Q: Which surface of the target, the acetolactate synthase small subunit from Thermosporothrix, does this minibinder cover?

Target: MKDTSVMERAGHSVINPDAAQTYTLMTVAGDRPGTVDRIINILRRRRANMQTMTIARDAQADQIRVTITVNDTEVGKAYLIEQLRKIVDVQSVEEISATQAVSRELALVNVASTAETTRDILEVGNLFGAHTVDITPDSIVLEITGSSDKVSACIEQLQPFGIREIARSGQVTLARESEAE

Starting binder: DRESFVITLNFDDDNVDVFVFYRKDDKTFILLFKIPRDDDELFSLLLGLALRILRGEVDPDDFAPLPRDDDDRDIVVFYRDDDDDFRRFVRDDD

Predicted structure:
Amino acid sequence: MKDTSVMERAGHSVINPDAAQTYTLMTVAGDRPGTVDRIINILRRRRANMQTMTIARDAQADQIRVTITVNDTEVGKAYLIEQLRKIVDVQSVEEISATQAVSRELALVNVASTAETTRDILEVGNLFGAHTVDITPDSIVLEITGSSDKVSACIEQLQPFGIREIARSGQVTLARESEAE
Amino acid sequence: DRESFVITLNFDDDNVDVFVFYRKDDKTFILLFKIPRDDDELFSLLLGLALRILRGEVDPDDFAPLPRDDDDRDIVVFYRDDDDDFRRFVRDDD
């Protein structure tokens, strides 16, 4: 009986249809009125498995990119890819590995504040390069951008003050230029 | 003259956080919608609205002059101008 984690990592290209894994798909489609709606309709049936979705308009190419992160089996992934590829204006559907991607995240954090904590909250924000979105007598809303790790670290440093609400965008992911060097 | 736009959805246990990022006239606008994860009708409606915003079919100025803060709403609207100033606006259902 060998280490299962080693087998799953080393054999990602090896089909393991019973194991769910997190994967990222990038769909590129022409920017036409019904196309994104059709993509979304397919993805609605996977809401329970969805972690993130990013929809970006590429103005230069008149295209929309839809990048999703989903937890599903290899069979579920293959089926989803096939459904997406059948959409008329979809030009490509590709799986993206973490090493082939650049990711950023934005979070809005509503922090409870008092006259005694306001300076400390703002100092945490400054350490992480956050922007102050709103200040009231009893709250501060911070905008934090960066890697998912940076955003999470900032939120952890804000926890002692009392966080009222967090909204995270999830990672916005772009594929790196492949080996065109 | 529309800019590149980004919509993000982050699915947690209770909600979907929907951000719409867009630029117009050298300003960056950020709209936030929080949608109950189990409400498929609201999800489709608000995502459809966000997609119309992404396509430039809704003027962001229609959201900017909200007169109030402190209302209990499902939709929170923020924007950032060239001075990096944020304004918070809350809007009732469409």
């Amino acid at each position: 009986m060998k280490d299962t984690s080693v087998m799953e990592r080393a054999g990602h290209s090896v089909i393991n249809p019973d194991a769910a894994q997190t994967y990222t798909l990038m769909t590129v489609a022409g920017d036409r009125p019904g196309t994104v709606d059709r993509i979304i309709n397919i993805l609605r049936r996977r809401r329970a498995n969805m972690q993130t979705m990013t929809i970006a308009r590429d103005a230069q190419a008149d295209q929309i990119r839809v990048t999703i992160t989903v937890n599903d089996t290899e069979v579920g992934k293959a089926y989803l890819i096939e459904q997406l590829r059948k959409i008329v204006d979809v030009q490509s559907v590709e799986e993206i590995s973490a090493t082939q991607a650049v990711s950023r995240e934005l979070a809005l954090v509503n922090v409870a504040s008092t006259a005694e904590t306001t300076r400390d909250i703002l100092e945490v924000g400054n350490l992480f390069g956050a922007h102050t979105v709103d200040i009231t007598p009893d709250s501060i809303v911070l905008e934090i951008t960066g890697s998912s790790d940076k955003v999470s670290a900032c939120i952890e440093q804000l926890q002692p003050f009392g966080i009222r609400e967090i909204a995270r965008s999830g990672q916005v992911t772009l594929a790196r230029e492949s080996e065109a060097e | 003259d529309r800019e590149s736009f980004v919509i993000t959805l982050n699915f947690d246990d209770d909600n979907v956080d929907v951000f719409v990022f867009y630029r117009k006239d050298d300003k960056t606008f950020i709209l936030l919608f929080k949608i109950p994860r189990d409400d498929d009708e609201l999800f489709s409606l608000l995502l459809g609205l966000a997609l119309r915003i992404l396509r430039g079919e809704v003027d962001p100025d229609d959201f900017a002059p909200l007169p109030r803060d402190d209302d209990d709403r499902d939709i929170v609207v923020f924007y950032r101008d060239d001075d990096d100033d944020f304004r918070r606006f809350v809007r009732d259902d469409d």

A: It covers an exposed strand edge, Gln51 to Arg57, a helix carrying Val36, Ile40, Arg44 and Arg47, and a neighbouring sheet around Glu165 to Ser169. All structures and outcomes here come from computed predictions, not measurements.

Q: Do R2N, F5V, S44E and V76R in the binder favour or disfavour binding?

A: They favour it in the prediction, and this becomes the working design. Ser44 only grazes target Arg44, whereas Glu44 forms a salt bridge with it. Asn2 removes a positive charge near target Arg57, though Val5 loses the backbone hydrogen bond there. Arg76 makes no steady contact. Better charge matching may help, but no substitution is isolated.

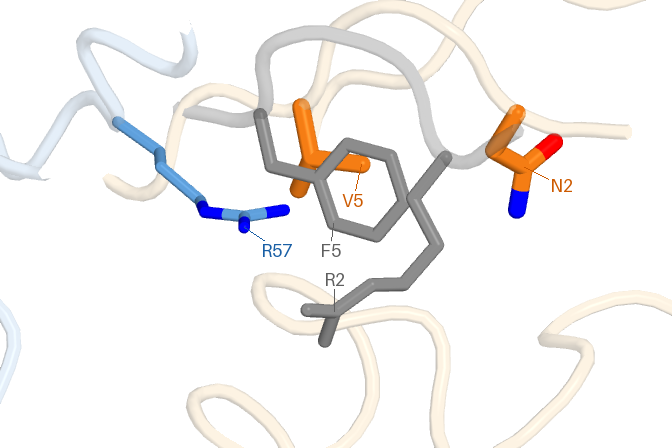
F5V and R2N near target Arg57, with old side chains gray, new ones orange and target residues blue. Only one of the repeated predictions is pictured each time, with dashes for its possible hydrogen bonds; the discussion ignores those that don't recur across predictions.

Q: Is a variant with V6W, F11W, E44V and L51W better, worse or tied?

A: Worse, as predicted. The tryptophans add contacts, reaching target Val172, Met53 and Ile64 among others, while Val44 gives up the salt bridge. The contacts don't clearly explain the loss, though the larger rings may fit awkwardly.

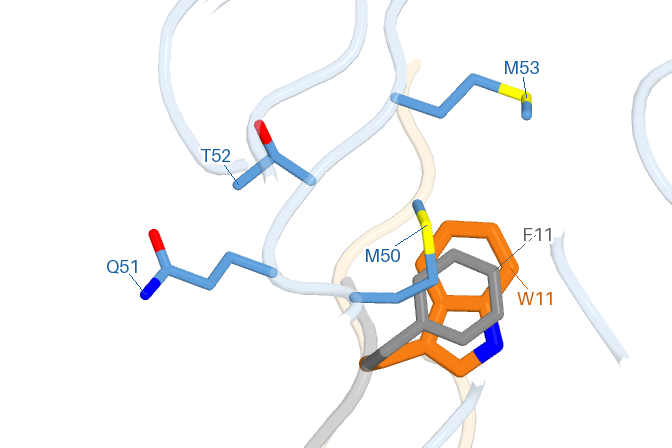
F11W beside target Met50, Gln51, Thr52 and Met53.

Q: After L9K and R91P, how well does it bind?

A: Probably far less well. Leu9 packs against target Met53 and pairs with its backbone. Lys9 does neither, and the binder shifts. Pro91 loses only a glancing contact, so charge at a hydrophobic spot is the likelier cause.

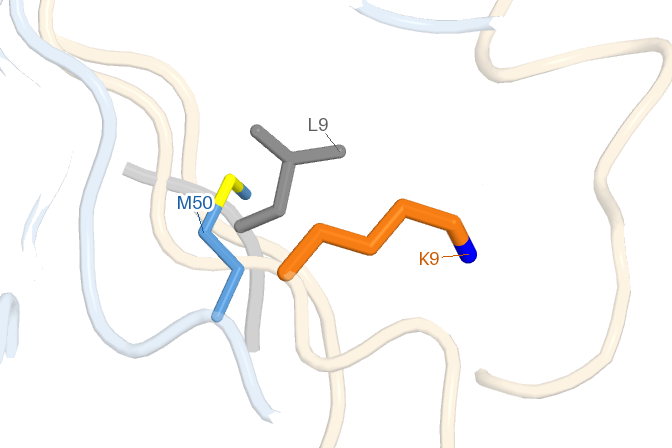
L9K near target Met50, with the two binders superimposed.

Q: Should I worry about L32I and E44V?

A: No, predicted binding is about the same, so the working design stays. Residue 32 trades target Ala167 for Leu108. Val44 loses the bridge to target Arg44, but binder Asp40 picks it up, perhaps compensating.

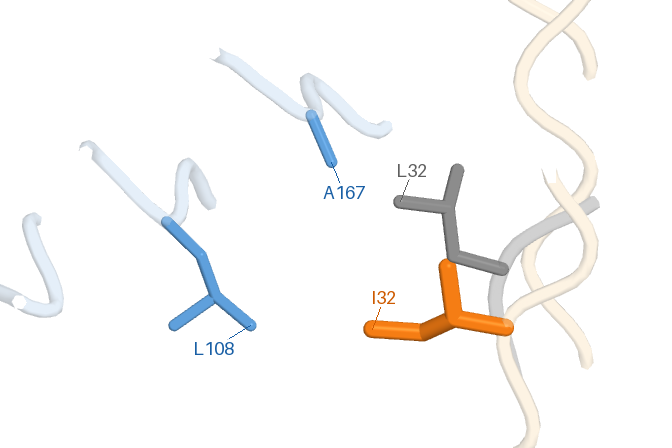
L32I with target Leu108 and Ala167.

Q: How do I7V, N10D, L54G and R73G alter recognition?

A: Predicted recognition worsens sharply. Val7 keeps its backbone pairing, but Asp10 loses the hydrogen bond from Asn10 to the backbone of target Arg168. Unlike asparagine, aspartate has no side-chain donor. Gly54 also gives up packing on target Arg57 and may loosen the binder's helix.

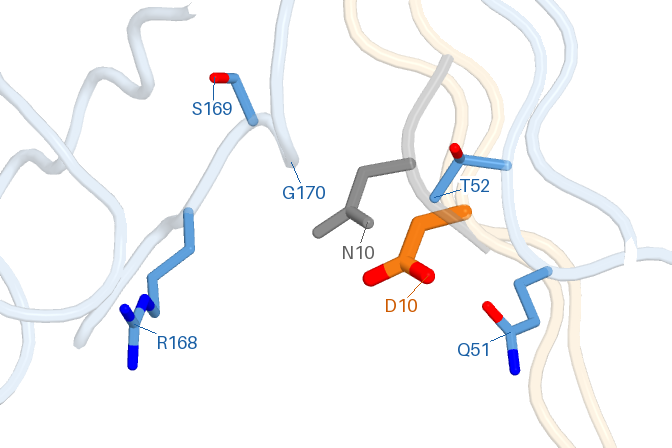
N10D among target Gln51, Thr52 and Arg168 to Gly170.

Q: Do L9I, F11Q, F43D and F89N favour binding?

A: They are predicted to disfavour it. Ile9 keeps the leucine's contacts, but Gln11 loses the packing and backbone bond that Phe11 makes at target Met50 and Gln51. Asp43 swaps packing on target Arg44 for a salt bridge with Arg47, apparently too little to offset the losses.

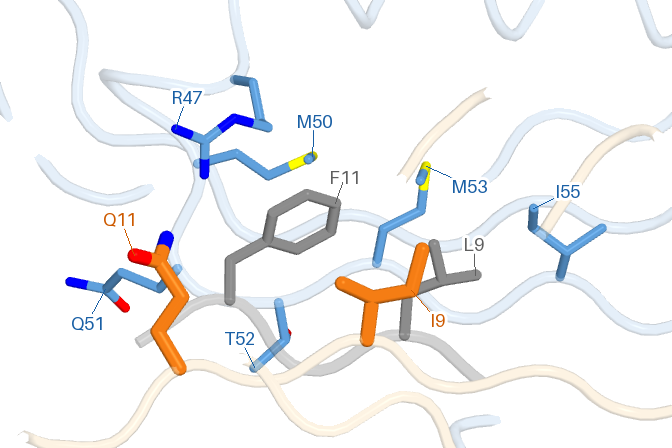
F11Q and L9I along target Arg47, Met50 to Met53 and Ile55.

Q: How would you tag V6F with K34R?

A: A predicted tie, so neither is kept. Both residues start with faint contacts. Phe6 now rests on target Ala56, and Arg34 bridges to target Glu165 and bonds to the Ile166 backbone. Extra contacts need not bring a gain.

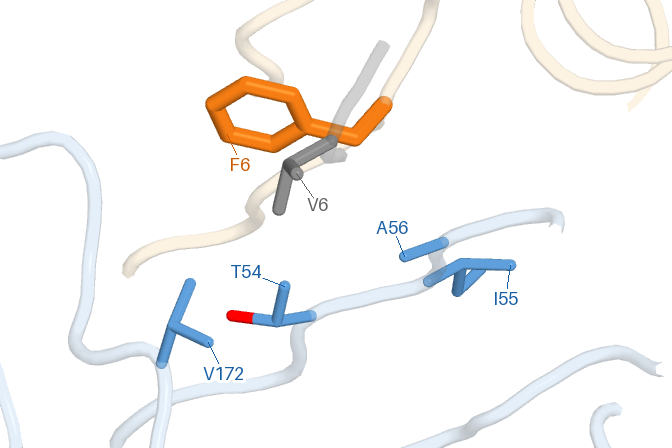
V6F beside target Thr54, Ile55, Ala56 and Val172.

Q: How well does it bind with F11L, F21P, L54T and F89L?

A: Probably much less well. Leu11 retains the phenylalanine's contacts, but Pro21 loses target Leu106 and Thr54 only brushes target Arg57. Proline also lacks the backbone NH used in sheet pairing, so it may disturb the binder's second strand.

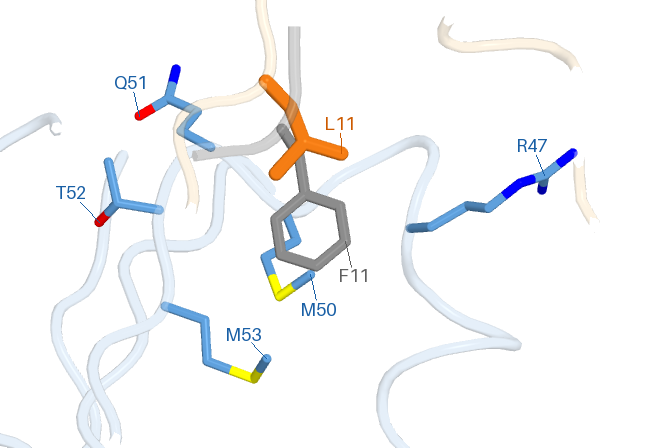
F11L with target Arg47 and Met50 to Met53.

Q: Is there cause for concern with T8F, F19S, E44W and D72N?

A: Yes, predicted binding is far worse, and no reliable arrangement emerges. In the working design, Thr8 sits against target Thr54 and Val172, Phe19 covers target Ala167 to Ser169, and Glu44 bridges to target Arg44. Crowding the first site while stripping the second could be responsible.

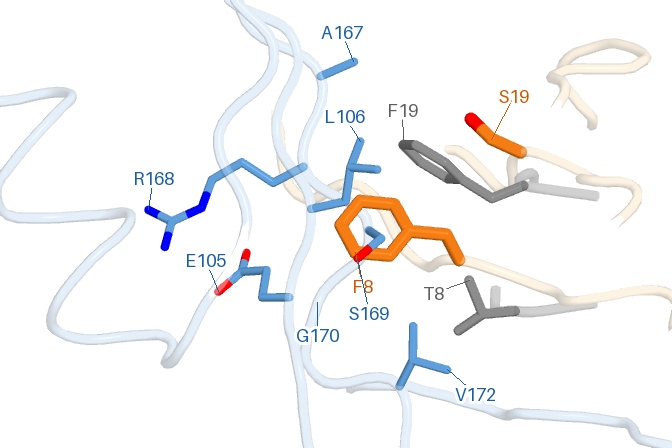
T8F and F19S overlaid on the working design's pose, near target Leu106, Ala167 to Gly170 and Val172.

Q: What do T8N and D17H do to recognition?

A: It improves in the prediction, and both join the working design. Where Thr8 only packs, Asn8 hydrogen-bonds to target Thr54 and the Ser169 backbone, linking two parts of the site. His17 lies against target Ala167, which Asp17 only skims. Binder Tyr79 also settles against target Glu165. Either substitution, or both, could account for the gain.

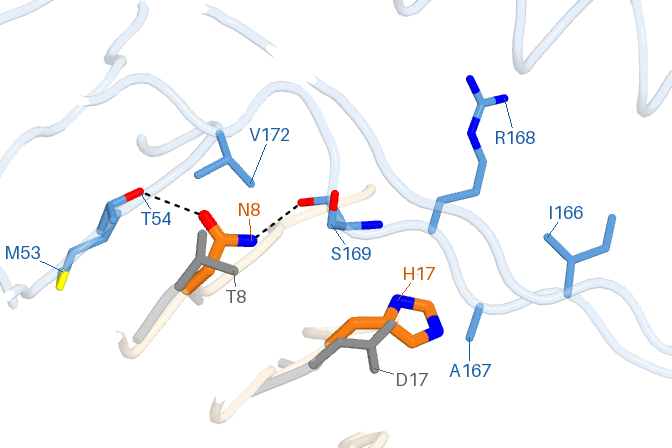
T8N and D17H with target Met53, Thr54, Ile166 to Ser169 and Val172.

Q: Do N8L, L9E, N10L and Y79L help or hinder binding?

A: They hinder it greatly in the prediction, which yields no trustworthy pose. The leucines cannot supply the side-chain hydrogen bonds that Asn8, Asn10 and Tyr79 make to the target, and Glu9 puts charge where Leu9 meets target Met53. The strand's polar, hydrophobic, polar pattern is reversed.

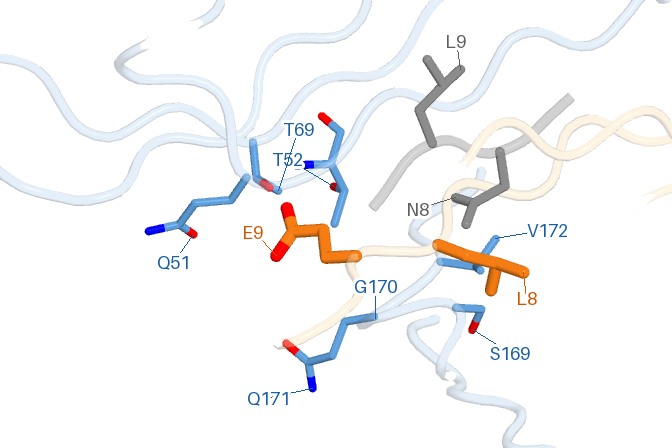
L9E and N8L overlaid on the working design's pose, near target Gln51, Thr52 and Ser169 to Val172.

Q: Better, worse or tied for F11P, I30L, E44I and D81S?

A: Worse, by prediction. Pro11 cannot donate a backbone hydrogen bond, and the pairing with target Gln51 disappears. The binder shifts: Val5 replaces Ile7 opposite target Ile55, and Asn8 loses both bonds. Ile44 still packs on target Arg44, without the salt bridge.

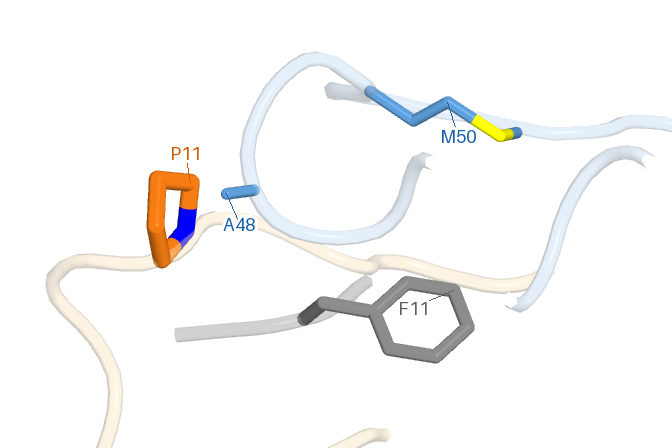
F11P near target Ala48 and Met50, with the two binders superimposed.

Q: How does binding fare after L9V, F19L, R73K and Y79L?

A: It is probably weaker. Val9 keeps its hold on target Met53, but Leu19 touches only Ser169 of the three target residues Phe19 covers. Lys73 and Leu79 lose hydrogen bonds and packing at target Val133 and Glu165, respectively. Even conservative substitutions can shed contacts.

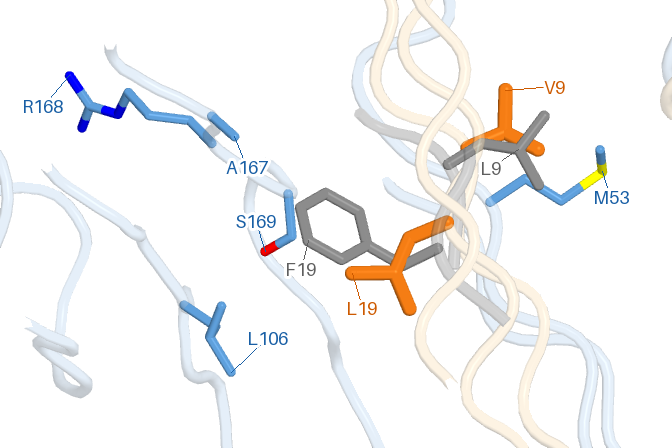
L9V and F19L with target Met53, Leu106 and Ala167 to Ser169.

Q: Should N10H, L32I, F43A and R73K worry me?

A: Yes, binding is predicted to fall steeply. His10 misses the bond to target Arg168, Ala43 no longer reaches target Arg47, and Lys73 releases target Val133, while Ile32 stays on target Ala167. The binder moves, and its Arg37 and Asp40 also let go of target Arg47.

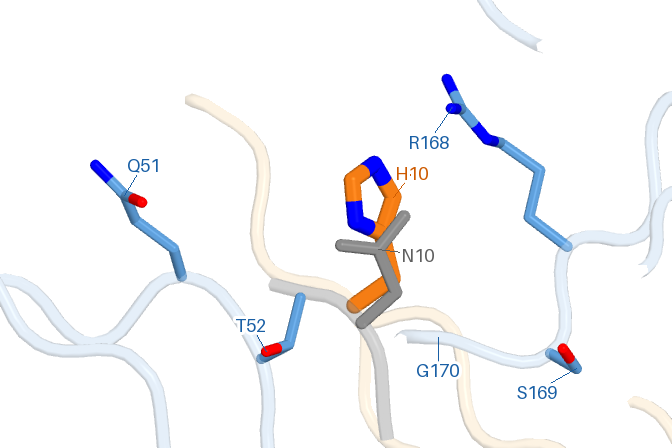
N10H among target Gln51, Thr52 and Arg168 to Gly170.

Q: How do L9T and N10L change recognition?

A: It becomes far worse in the model. Thr9 keeps its contacts with target Met53 and adds a hydrogen bond, while Leu10 loses target Arg168 and Ser169. Both the missing amide and the more polar residue 9 may contribute.

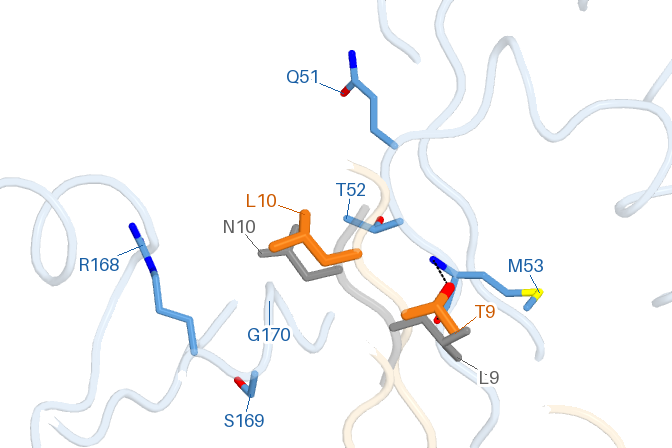
N10L and L9T with target Gln51 to Met53 and Arg168 to Gly170.

Q: Do E3N, L54D, R55M and Y79F favour or disfavour binding?

A: They strongly disfavour it in the prediction. Leu54 packs on target Arg57, whereas Asp54 lies near target Asp31 and Asp37, which probably repel it. Met55 loses the salt bridge from Arg55 to that same Asp37. Phe79, lacking a hydroxyl, loses target Glu165, and the pose shifts.

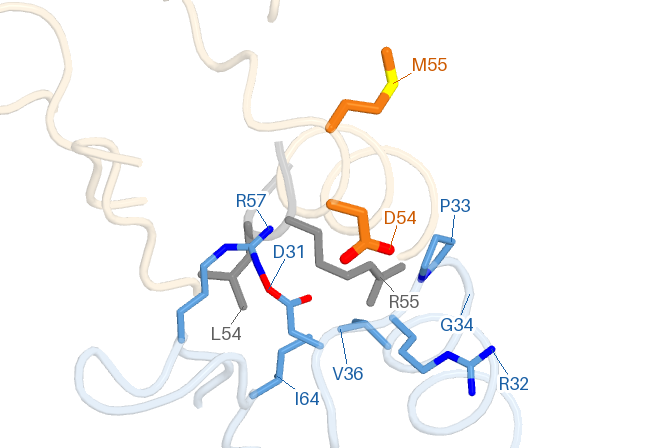
L54D and R55M near target Asp31, Val36 and Arg57, with the two binders superimposed.

Q: And N10L with L47F: better, worse or tied?

A: Predicted to be worse. Phe47 extends the leucine's contact with target Ile40 to Val36 and Ile55. Leu10 touches target Arg168 but cannot hydrogen-bond through its side chain. The binder shifts, and its Asp40 loses the bridge to target Arg47.

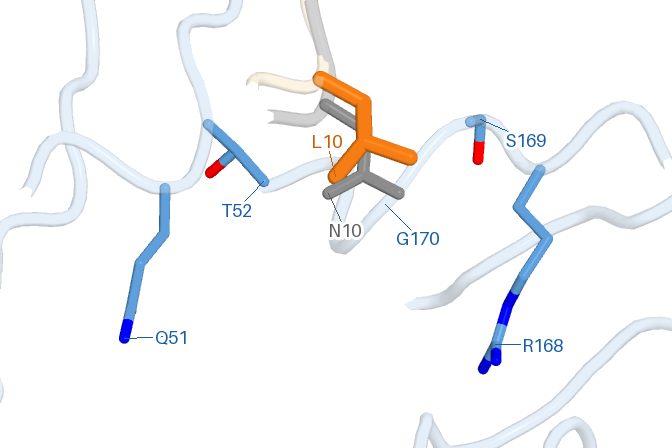
N10L among target Gln51, Thr52 and Arg168 to Gly170.

Q: Which design comes out best?

A: The round 10 design, carrying R2N, F5V, T8N, D17H, S44E and V76R. It is predicted to bind far better than the start, with a confidently modelled interface.

Final binder: DNESVVINLNFDDDNVHVFVFYRKDDKTFILLFKIPRDDDELFELLLGLALRILRGEVDPDDFAPLPRDDDDRDIRVFYRDDDDDFRRFVRDDD

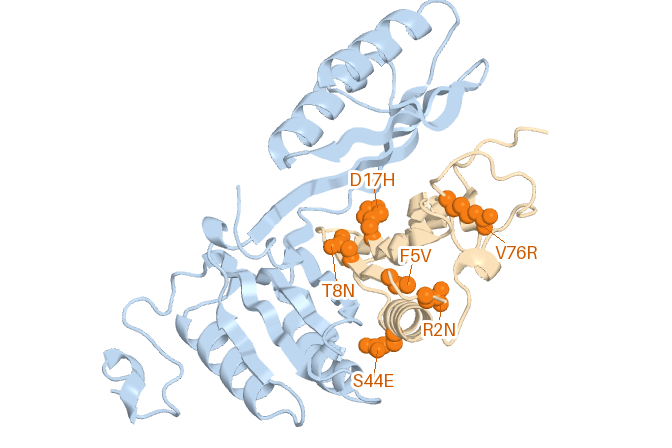
The final complex, with the target pale blue, the binder pale orange and side chains differing from the start as orange spheres.

Q: What does this target want from a binder?

A: The predictions favour a strand whose residues 7, 9 and 11 pair with the backbone of target Ile55, Met53 and Gln51. Leu9 and Phe11 supply hydrophobic packing, while Asn8 and Asn10 hydrogen-bond to the target's Ser169 and Arg168 backbone. Binder His17 and Phe19 cover the area around target Ala167, and Tyr79 bonds to target Glu165.

On the binder's helix, they favour hydrophobic residues at 43, 47, 51 and 54, acids facing target Arg44 and Arg47, and a base facing target Asp37. They argue against charge at binder position 9, proline in its strands, replacing Asn10, shrinking Phe19, and small or acidic residues at 54. Because substitutions always come in groups, each of these preferences is an inference.